# Changing a minibinder against glycine cleavage system protein H

The surface this binder covers is a stretch of β-strands and connecting loops, where acidic side chains sit among small and hydrophobic ones. It belongs to glycine cleavage system protein H from Periweissella.

Target sequence: MSEKWYWTVEGADGRVRIGLTDQTRTELGDVSFVDLPKIGTVLAIGDALASIEATKAVLDFDTPFAGTVVAVNTVAIDKPSILSNSSQDDNWLVVLKN

The starting minibinder, 66 residues long: DLLFLYFYLLAGNPALAYRAFRGYYYSYKENNPEDEEGIRILKYYLKQAKEKYQEELERKRRADAQ

In silico complex, binder last:
Amino acid sequence: MSEKWYWTVEGADGRVRIGLTDQTRTELGDVSFVDLPKIGTVLAIGDALASIEATKAVLDFDTPFAGTVVAVNTVAIDKPSILSNSSQDDNWLVVLKN
Amino acid sequence: DLLFLYFYLLAGNPALAYRAFRGYYYSYKENNPEDEEGIRILKYYLKQAKEKYQEELERKRRADAQ
């Protein structure tokens, strides 16, 4: 991969919100399924962060950062197509806290 | 036996096979971190399942375009 698959937005208290870049969403196409970790999961770099199935591809994403999962995009679990939207309010996956 | 089930599911339903085997792989890796050989073998088969599922998506796209 020549570019990062993810965008980040840093928040207070060491929180980092992670989501899908425009390029990653273009590579995927329309998202039909997403698997996200449970809140409370402790991740090390390289651990599984998400698996996404879409019309063009099936991609697995490892976490680029260590941390504890403190939030997940539960709307995307019920309606995966929201991850194909361009708004960061829609296409985010998790919030990690270090 | 697990390999037979794995190949059987791939022939019939690549999406289900991939999702099921991914779950099994991560559970195995978590519970057997010392079995480097087993983890490597399972990772290889998980990669094969993912590639088969990717091929199915491509085949559907080509069929829809015609």

The site runs roughly from F33 to D62 of the target. Every structure and binding outcome here is a prediction, with no experiment behind it. A script picks the changes and applies them to the baseline, the best design so far. That is initially the starting design, which has no reliable predicted position on the target.

## 1. R19→G

Introduced into this binder, R19→G is a predicted setback for binding. Neither version docks convincingly, so contacts cannot explain why. Glycine removes a positive charge from helix 2 and generally destabilizes helices, and either could matter.

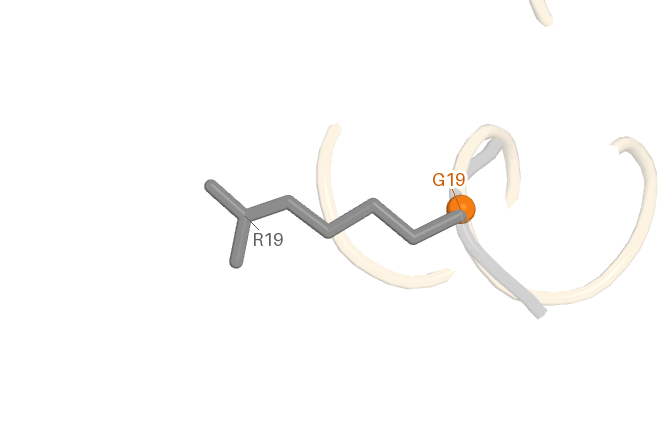
R19→G, with the old binder overlaid on the new pose; close-ups show old side chains in gray, new ones in orange and target residues in blue, though none is near enough here. The close-ups each come from a single predicted structure, whose polar contacts are dashed; some don't hold up in repeat predictions, and the text doesn't count them.

## 2. Y18→K/Q54→Y

The modelled grip of the Y18→K/Q54→Y mutant on the target loosens. Helix 2 loses an aromatic ring and helix 3 gains one. Placement remains uncertain, and neither change can be blamed individually.

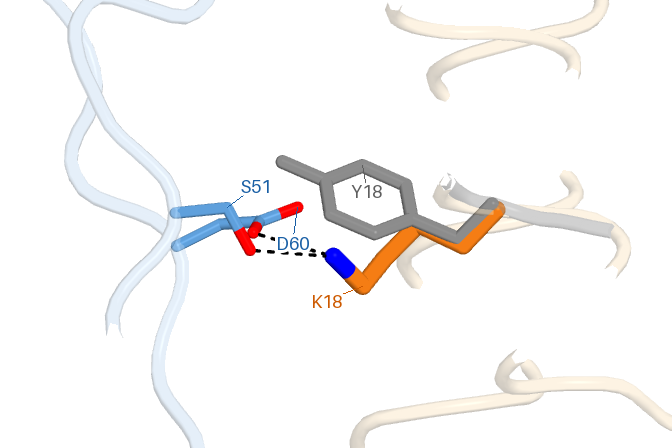
Y18→K near target S51 and D60, with the old binder overlaid.

## 3. Q54→E/L57→M

Binding-wise, the Q54→E/L57→M mutant is predicted to be impaired. Helix 3 gains a negative charge and a more flexible hydrophobic side chain. The charge may suit this acidic surface poorly, but there are no dependable contacts to check.

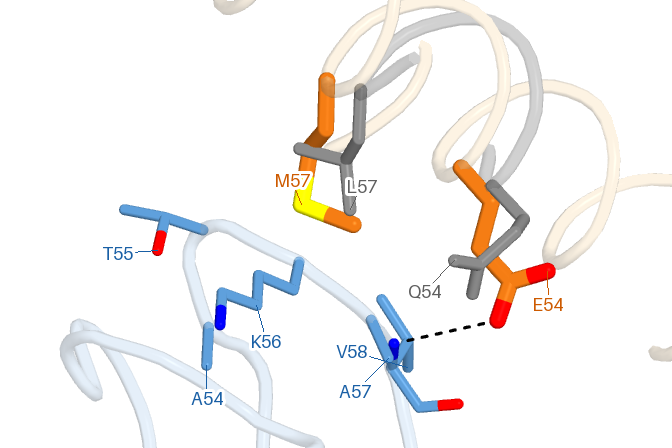
Q54→E/L57→M beside target residues A54 through V58.

## 4. R22→H

Were the binder to take on R22→H, the expected result would be a loss of binding strength. Histidine is shorter than arginine and mostly neutral, so helix 2 may have less to offer the target's acids. With neither version firmly placed, that is conjecture.

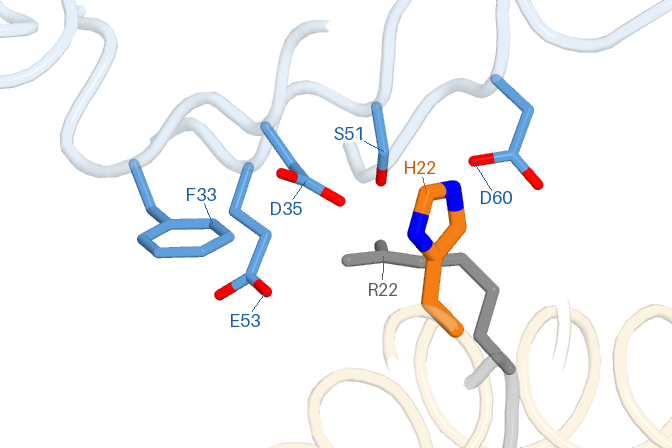
R22→H among target F33, D35, S51, E53 and D60.

## 5. Y53→A/L57→K

In this binder, Y53→A/L57→K is a computed setback. Both changes remove hydrophobic surface from helix 3, but the docking stays unresolved and offers no explanation.

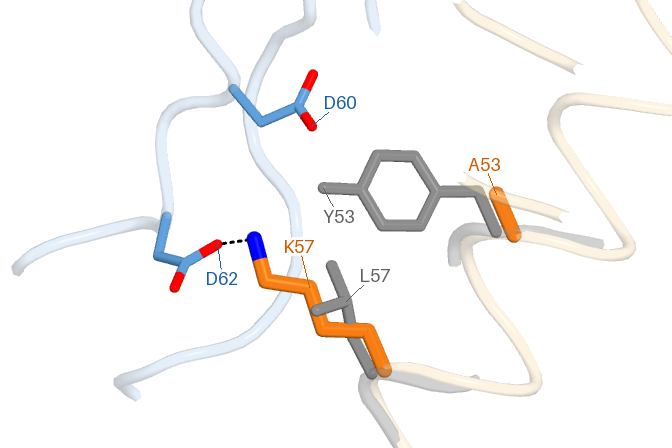
Y53→A/L57→K near target D60 and D62, with the old binder overlaid.

## 6. R19→A/Y53→F

With R19→A/Y53→F, the predicted grip loosens. Helix 2 gives up a charge and helix 3 a hydroxyl. No trustworthy interface emerges, and the two effects cannot be separated.

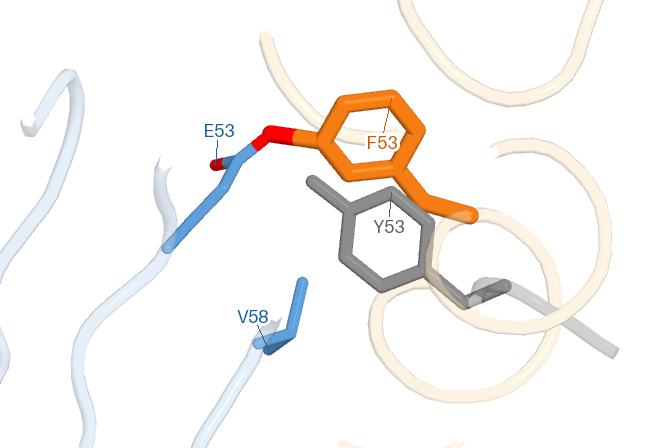
Y53→F beside target E53 and V58.

## 7. R19→E

Predicted binding is impaired in the R19→E mutant, which also fails to settle on the target. Glycine and glutamate both do worse here, as does alanine in a pair, suggesting that this positive charge on helix 2 is useful. The starting design remains the baseline.

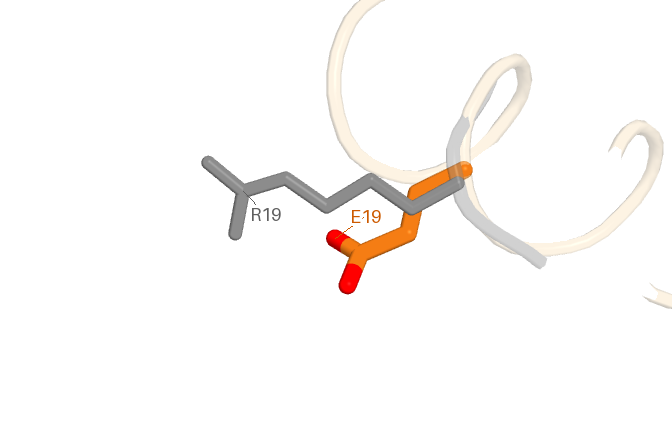
R19→E, with the old binder overlaid and no target residue near enough to draw.

## 8. L46→K

Were the binder to take on L46→K, the computed result would be an improvement in binding. The complex now has a credible arrangement, in which K46 on helix 3 forms a salt bridge with target D60. Leucine cannot pair with a carboxylate, so the lysine plausibly helps fix the binder's position. This mutant becomes the baseline.

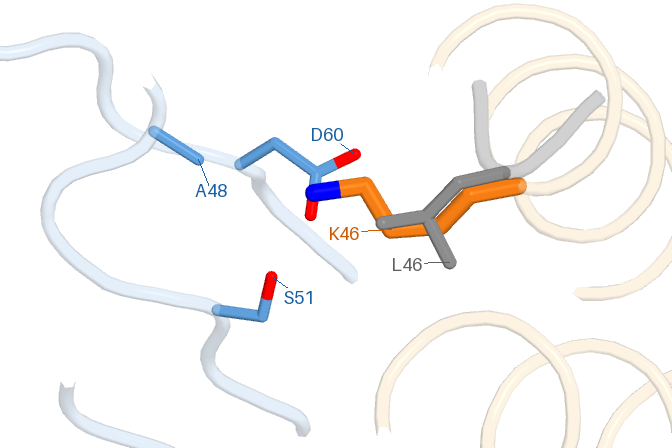
L46→K with target A48, S51 and D60, with the old binder overlaid.

## 9. K50→F/L57→I

Introduced into the baseline, K50→F/L57→I is a large predicted setback. Beforehand, K50 on helix 3 lies against target V58, L59 and D60 and forms a salt bridge with D60, while binder L57 rests on target A57. Afterward, the binder has no reliable placement.

Phenylalanine cannot replace the charge pair, and β-branched isoleucine suits helices less well than leucine. Either change, or both, could be responsible.

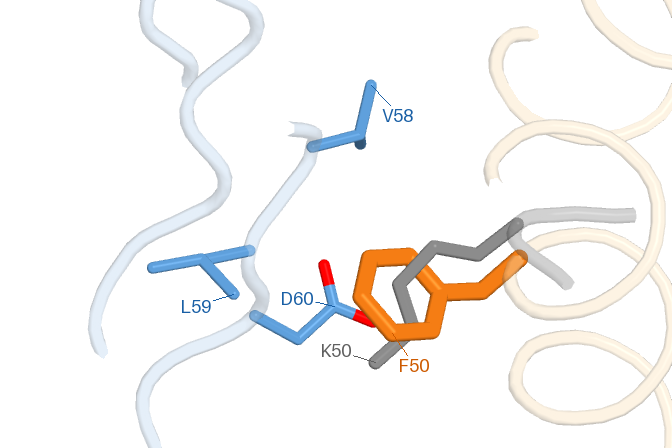
K50→F beside target V58, L59 and D60.

## 10. Y26→W/K29→R

The modelled grip of the Y26→W/K29→R mutant tightens greatly. On helix 2, Y26 only grazes target D35, A48 and S51. W26 settles against all of these plus L36, P37, L49 and A50, and hydrogen-bonds to S51. Its larger ring system appears to cover a patch that tyrosine cannot span.

One turn along, K29's salt bridge to target D47 gives way to a hydrogen bond from R29 to the backbone of target A48. Elsewhere, binder Y18 and R19 stop packing against target E53, and binder Q54 loses its hydrogen bond to the backbone of target K56. This mutant alone cannot divide the credit, and both changes join the baseline.

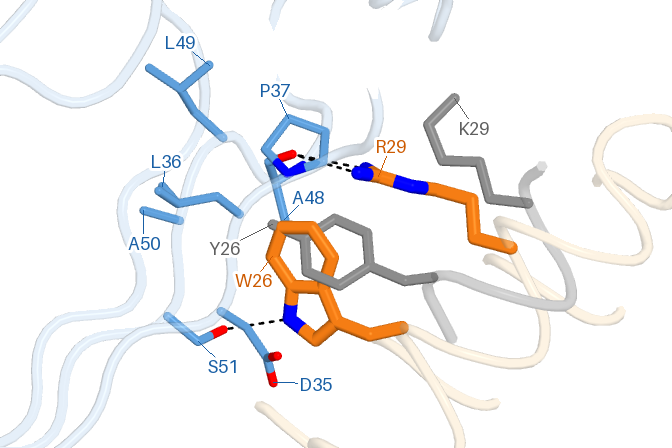
Y26→W/K29→R with target D35, L36, P37 and A48 through S51.

## 11. K50→S

Binding-wise, the K50→S mutant is computed to be impaired. In the current baseline, K50 leans on target V58 and D60. Serine trades that packing for a hydrogen bond to D60, which apparently does not make up for lysine's length and charge.

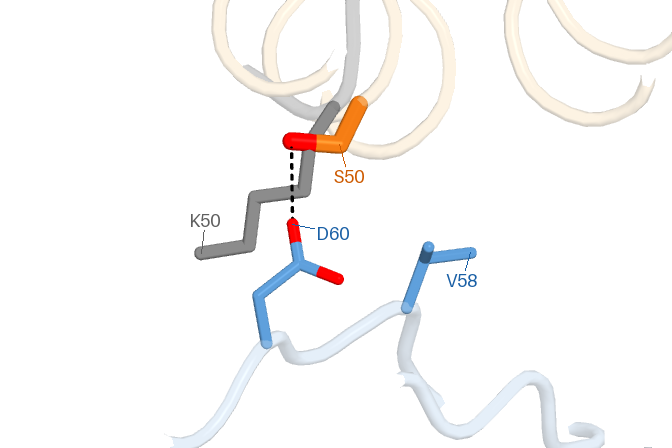
K50→S beside target V58 and D60.

## 12. E34→G/K50→S

Were the binder to adopt E34→G/K50→S, weaker binding would be expected. Binder position 34 sits in a loop and makes no lasting target contact with either side chain. S50 merely brushes target V58 and D60, where lysine packs. The result agrees with K50→S alone, with no sign of rescue by the glycine.

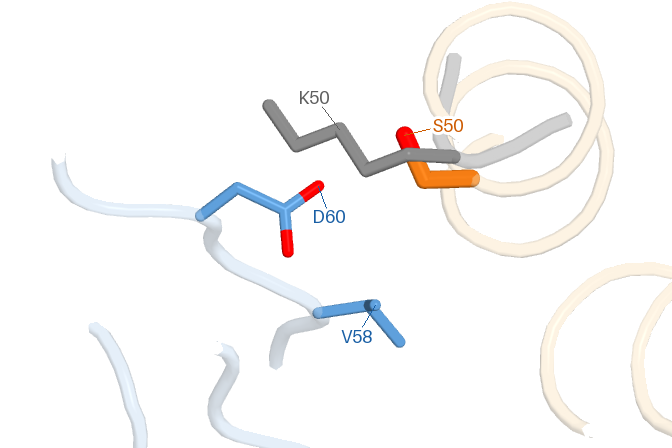
The K50→S change of this pair, with target V58 and D60.

## 13. Y8→I

Introduced into helix 1, Y8→I is a predicted setback for binding. Neither residue steadily touches the target, so contacts do not explain it. An effect on the binder's own fold is possible.

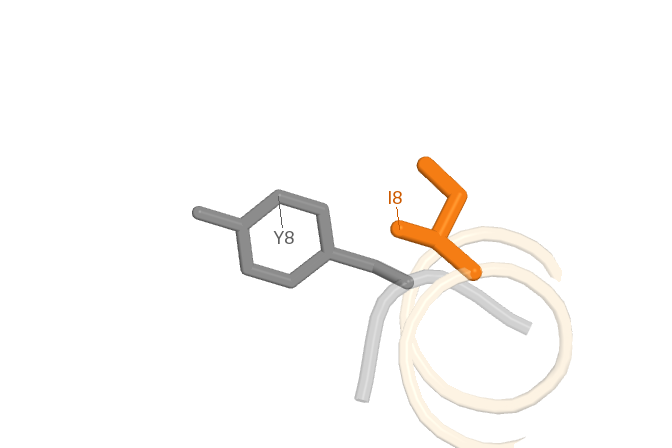
Y8→I, with no target residue close enough to show.

## 14. W26→Y/R61→A

The predicted grip of the W26→Y/R61→A mutant loosens sharply. Tyrosine keeps the hydrogen bond to target S51, but its packing shrinks to target A48. On helix 3, alanine loses R61's glancing contact with target K56.

The interface also shifts. Binder R22 stops packing against target S51, and binder Y25 and R29 lose their contacts with target A48. Binder Y18 and R19 regain their packing against target E53, and binder Q54 its bond to the target K56 backbone, apparently without compensating.

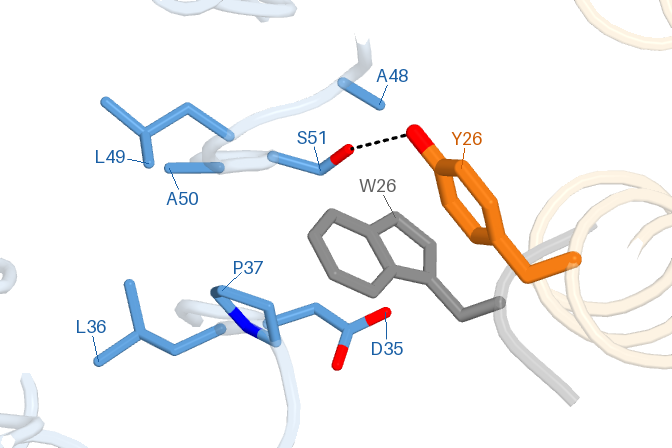
The W26→Y change of this pair, with target D35, L36, P37 and A48 through S51.

## 15. W26→Y

Modelled binding is severely impaired by W26→Y alone. Tyrosine still hydrogen-bonds to target S51 but packs only against D35. Binder R22 loses its salt bridge to that aspartate, while binder Y18 and R19 again lean on target E53.

Because binder R29 stays in place, this mutant isolates the tryptophan's importance. The hydrogen bond survives in both reversions, so broad packing is the likelier source of its advantage. W26 stays.

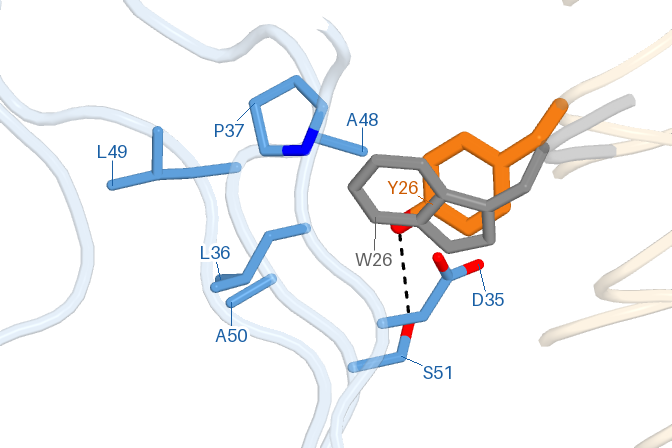
W26→Y with target D35, L36, P37 and A48 through S51.

## 16. Y53→R

Were the binder to take on Y53→R, the predicted result would be a loss of affinity. On helix 3, Y53 hydrogen-bonds to target E53 and lies against both E53 and V58. Arginine keeps the V58 contact and forms a salt bridge with E53, but no longer packs against it. A ring with a hydroxyl seems to serve better here than a complementary charge.

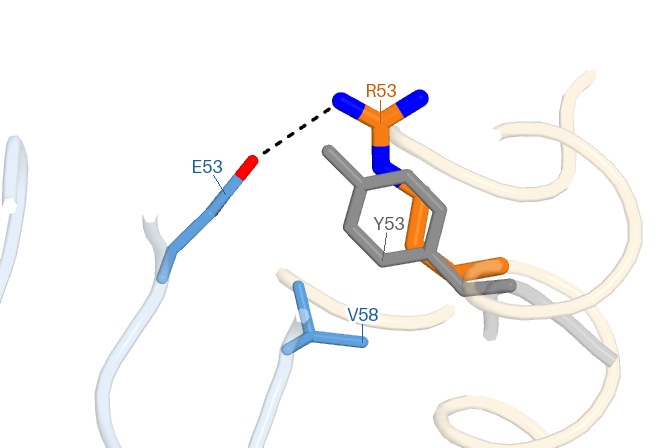
Y53→R beside target E53 and V58.

## 17. D1→S/N13→P

Introduced together, D1→S/N13→P is a computed setback for binding. Both binder positions lie in loops and lack persistent target contacts before and after, leaving the result unexplained. Neither change is kept.

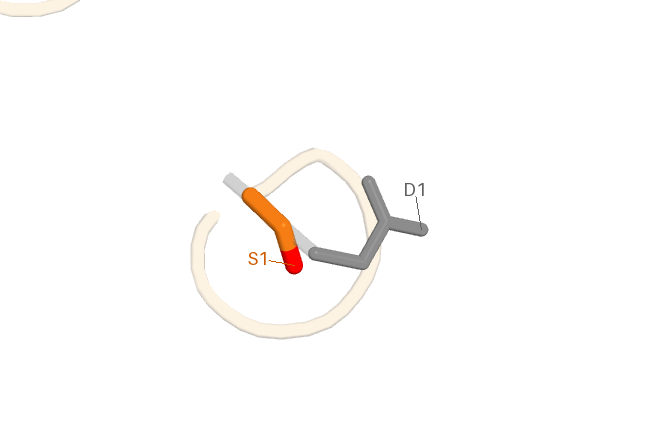
D1→S, with no target residue near enough to draw.

## What this target wants from a binder

The best design carries Y26→W/K29→R/L46→K. It has a confidently modelled interface and is predicted to bind far better than the start.

Its sequence: DLLFLYFYLLAGNPALAYRAFRGYYWSYRENNPEDEEGIRILKYYKKQAKEKYQEELERKRRADAQ

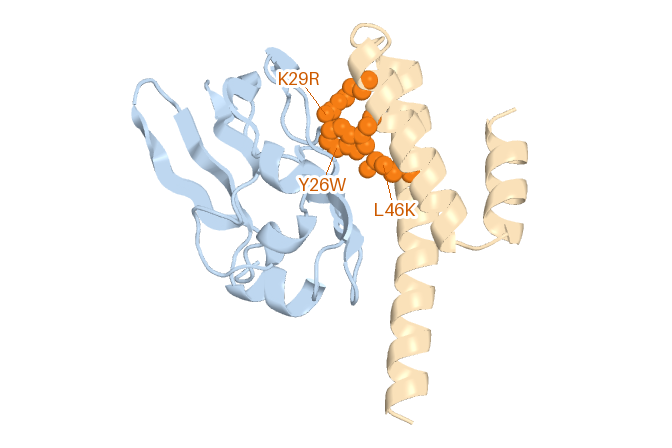
The final complex, with the target pale blue, the binder pale orange and the Y26→W/K29→R/L46→K side chains as orange spheres.

The predictions favor an interface built from binder helices 2 and 3. Their clearest preference is tryptophan at binder position 26, spread across target D35 to P37 and A48 to S51. Binder Y25 and R29 engage target A48 alongside it, although R29's own contribution is never isolated.

They also favor long, positive side chains facing the target's acids. Binder K46 pairs with target D60, and binder K50 lies against target V58 and D60. In the final model, binder R19 pairs with target E53, binder R22 with target D35 and E53, and the untested binder K43 with target D62. At binder position 53, tyrosine is preferred to arginine.

The predictions argue against shrinking binder W26 or K50, removing the charges at binder 19 and 22, and assuming that positions without target contacts are free to change. On this surface, a new hydrogen bond or salt bridge does not necessarily repay the packing it replaces.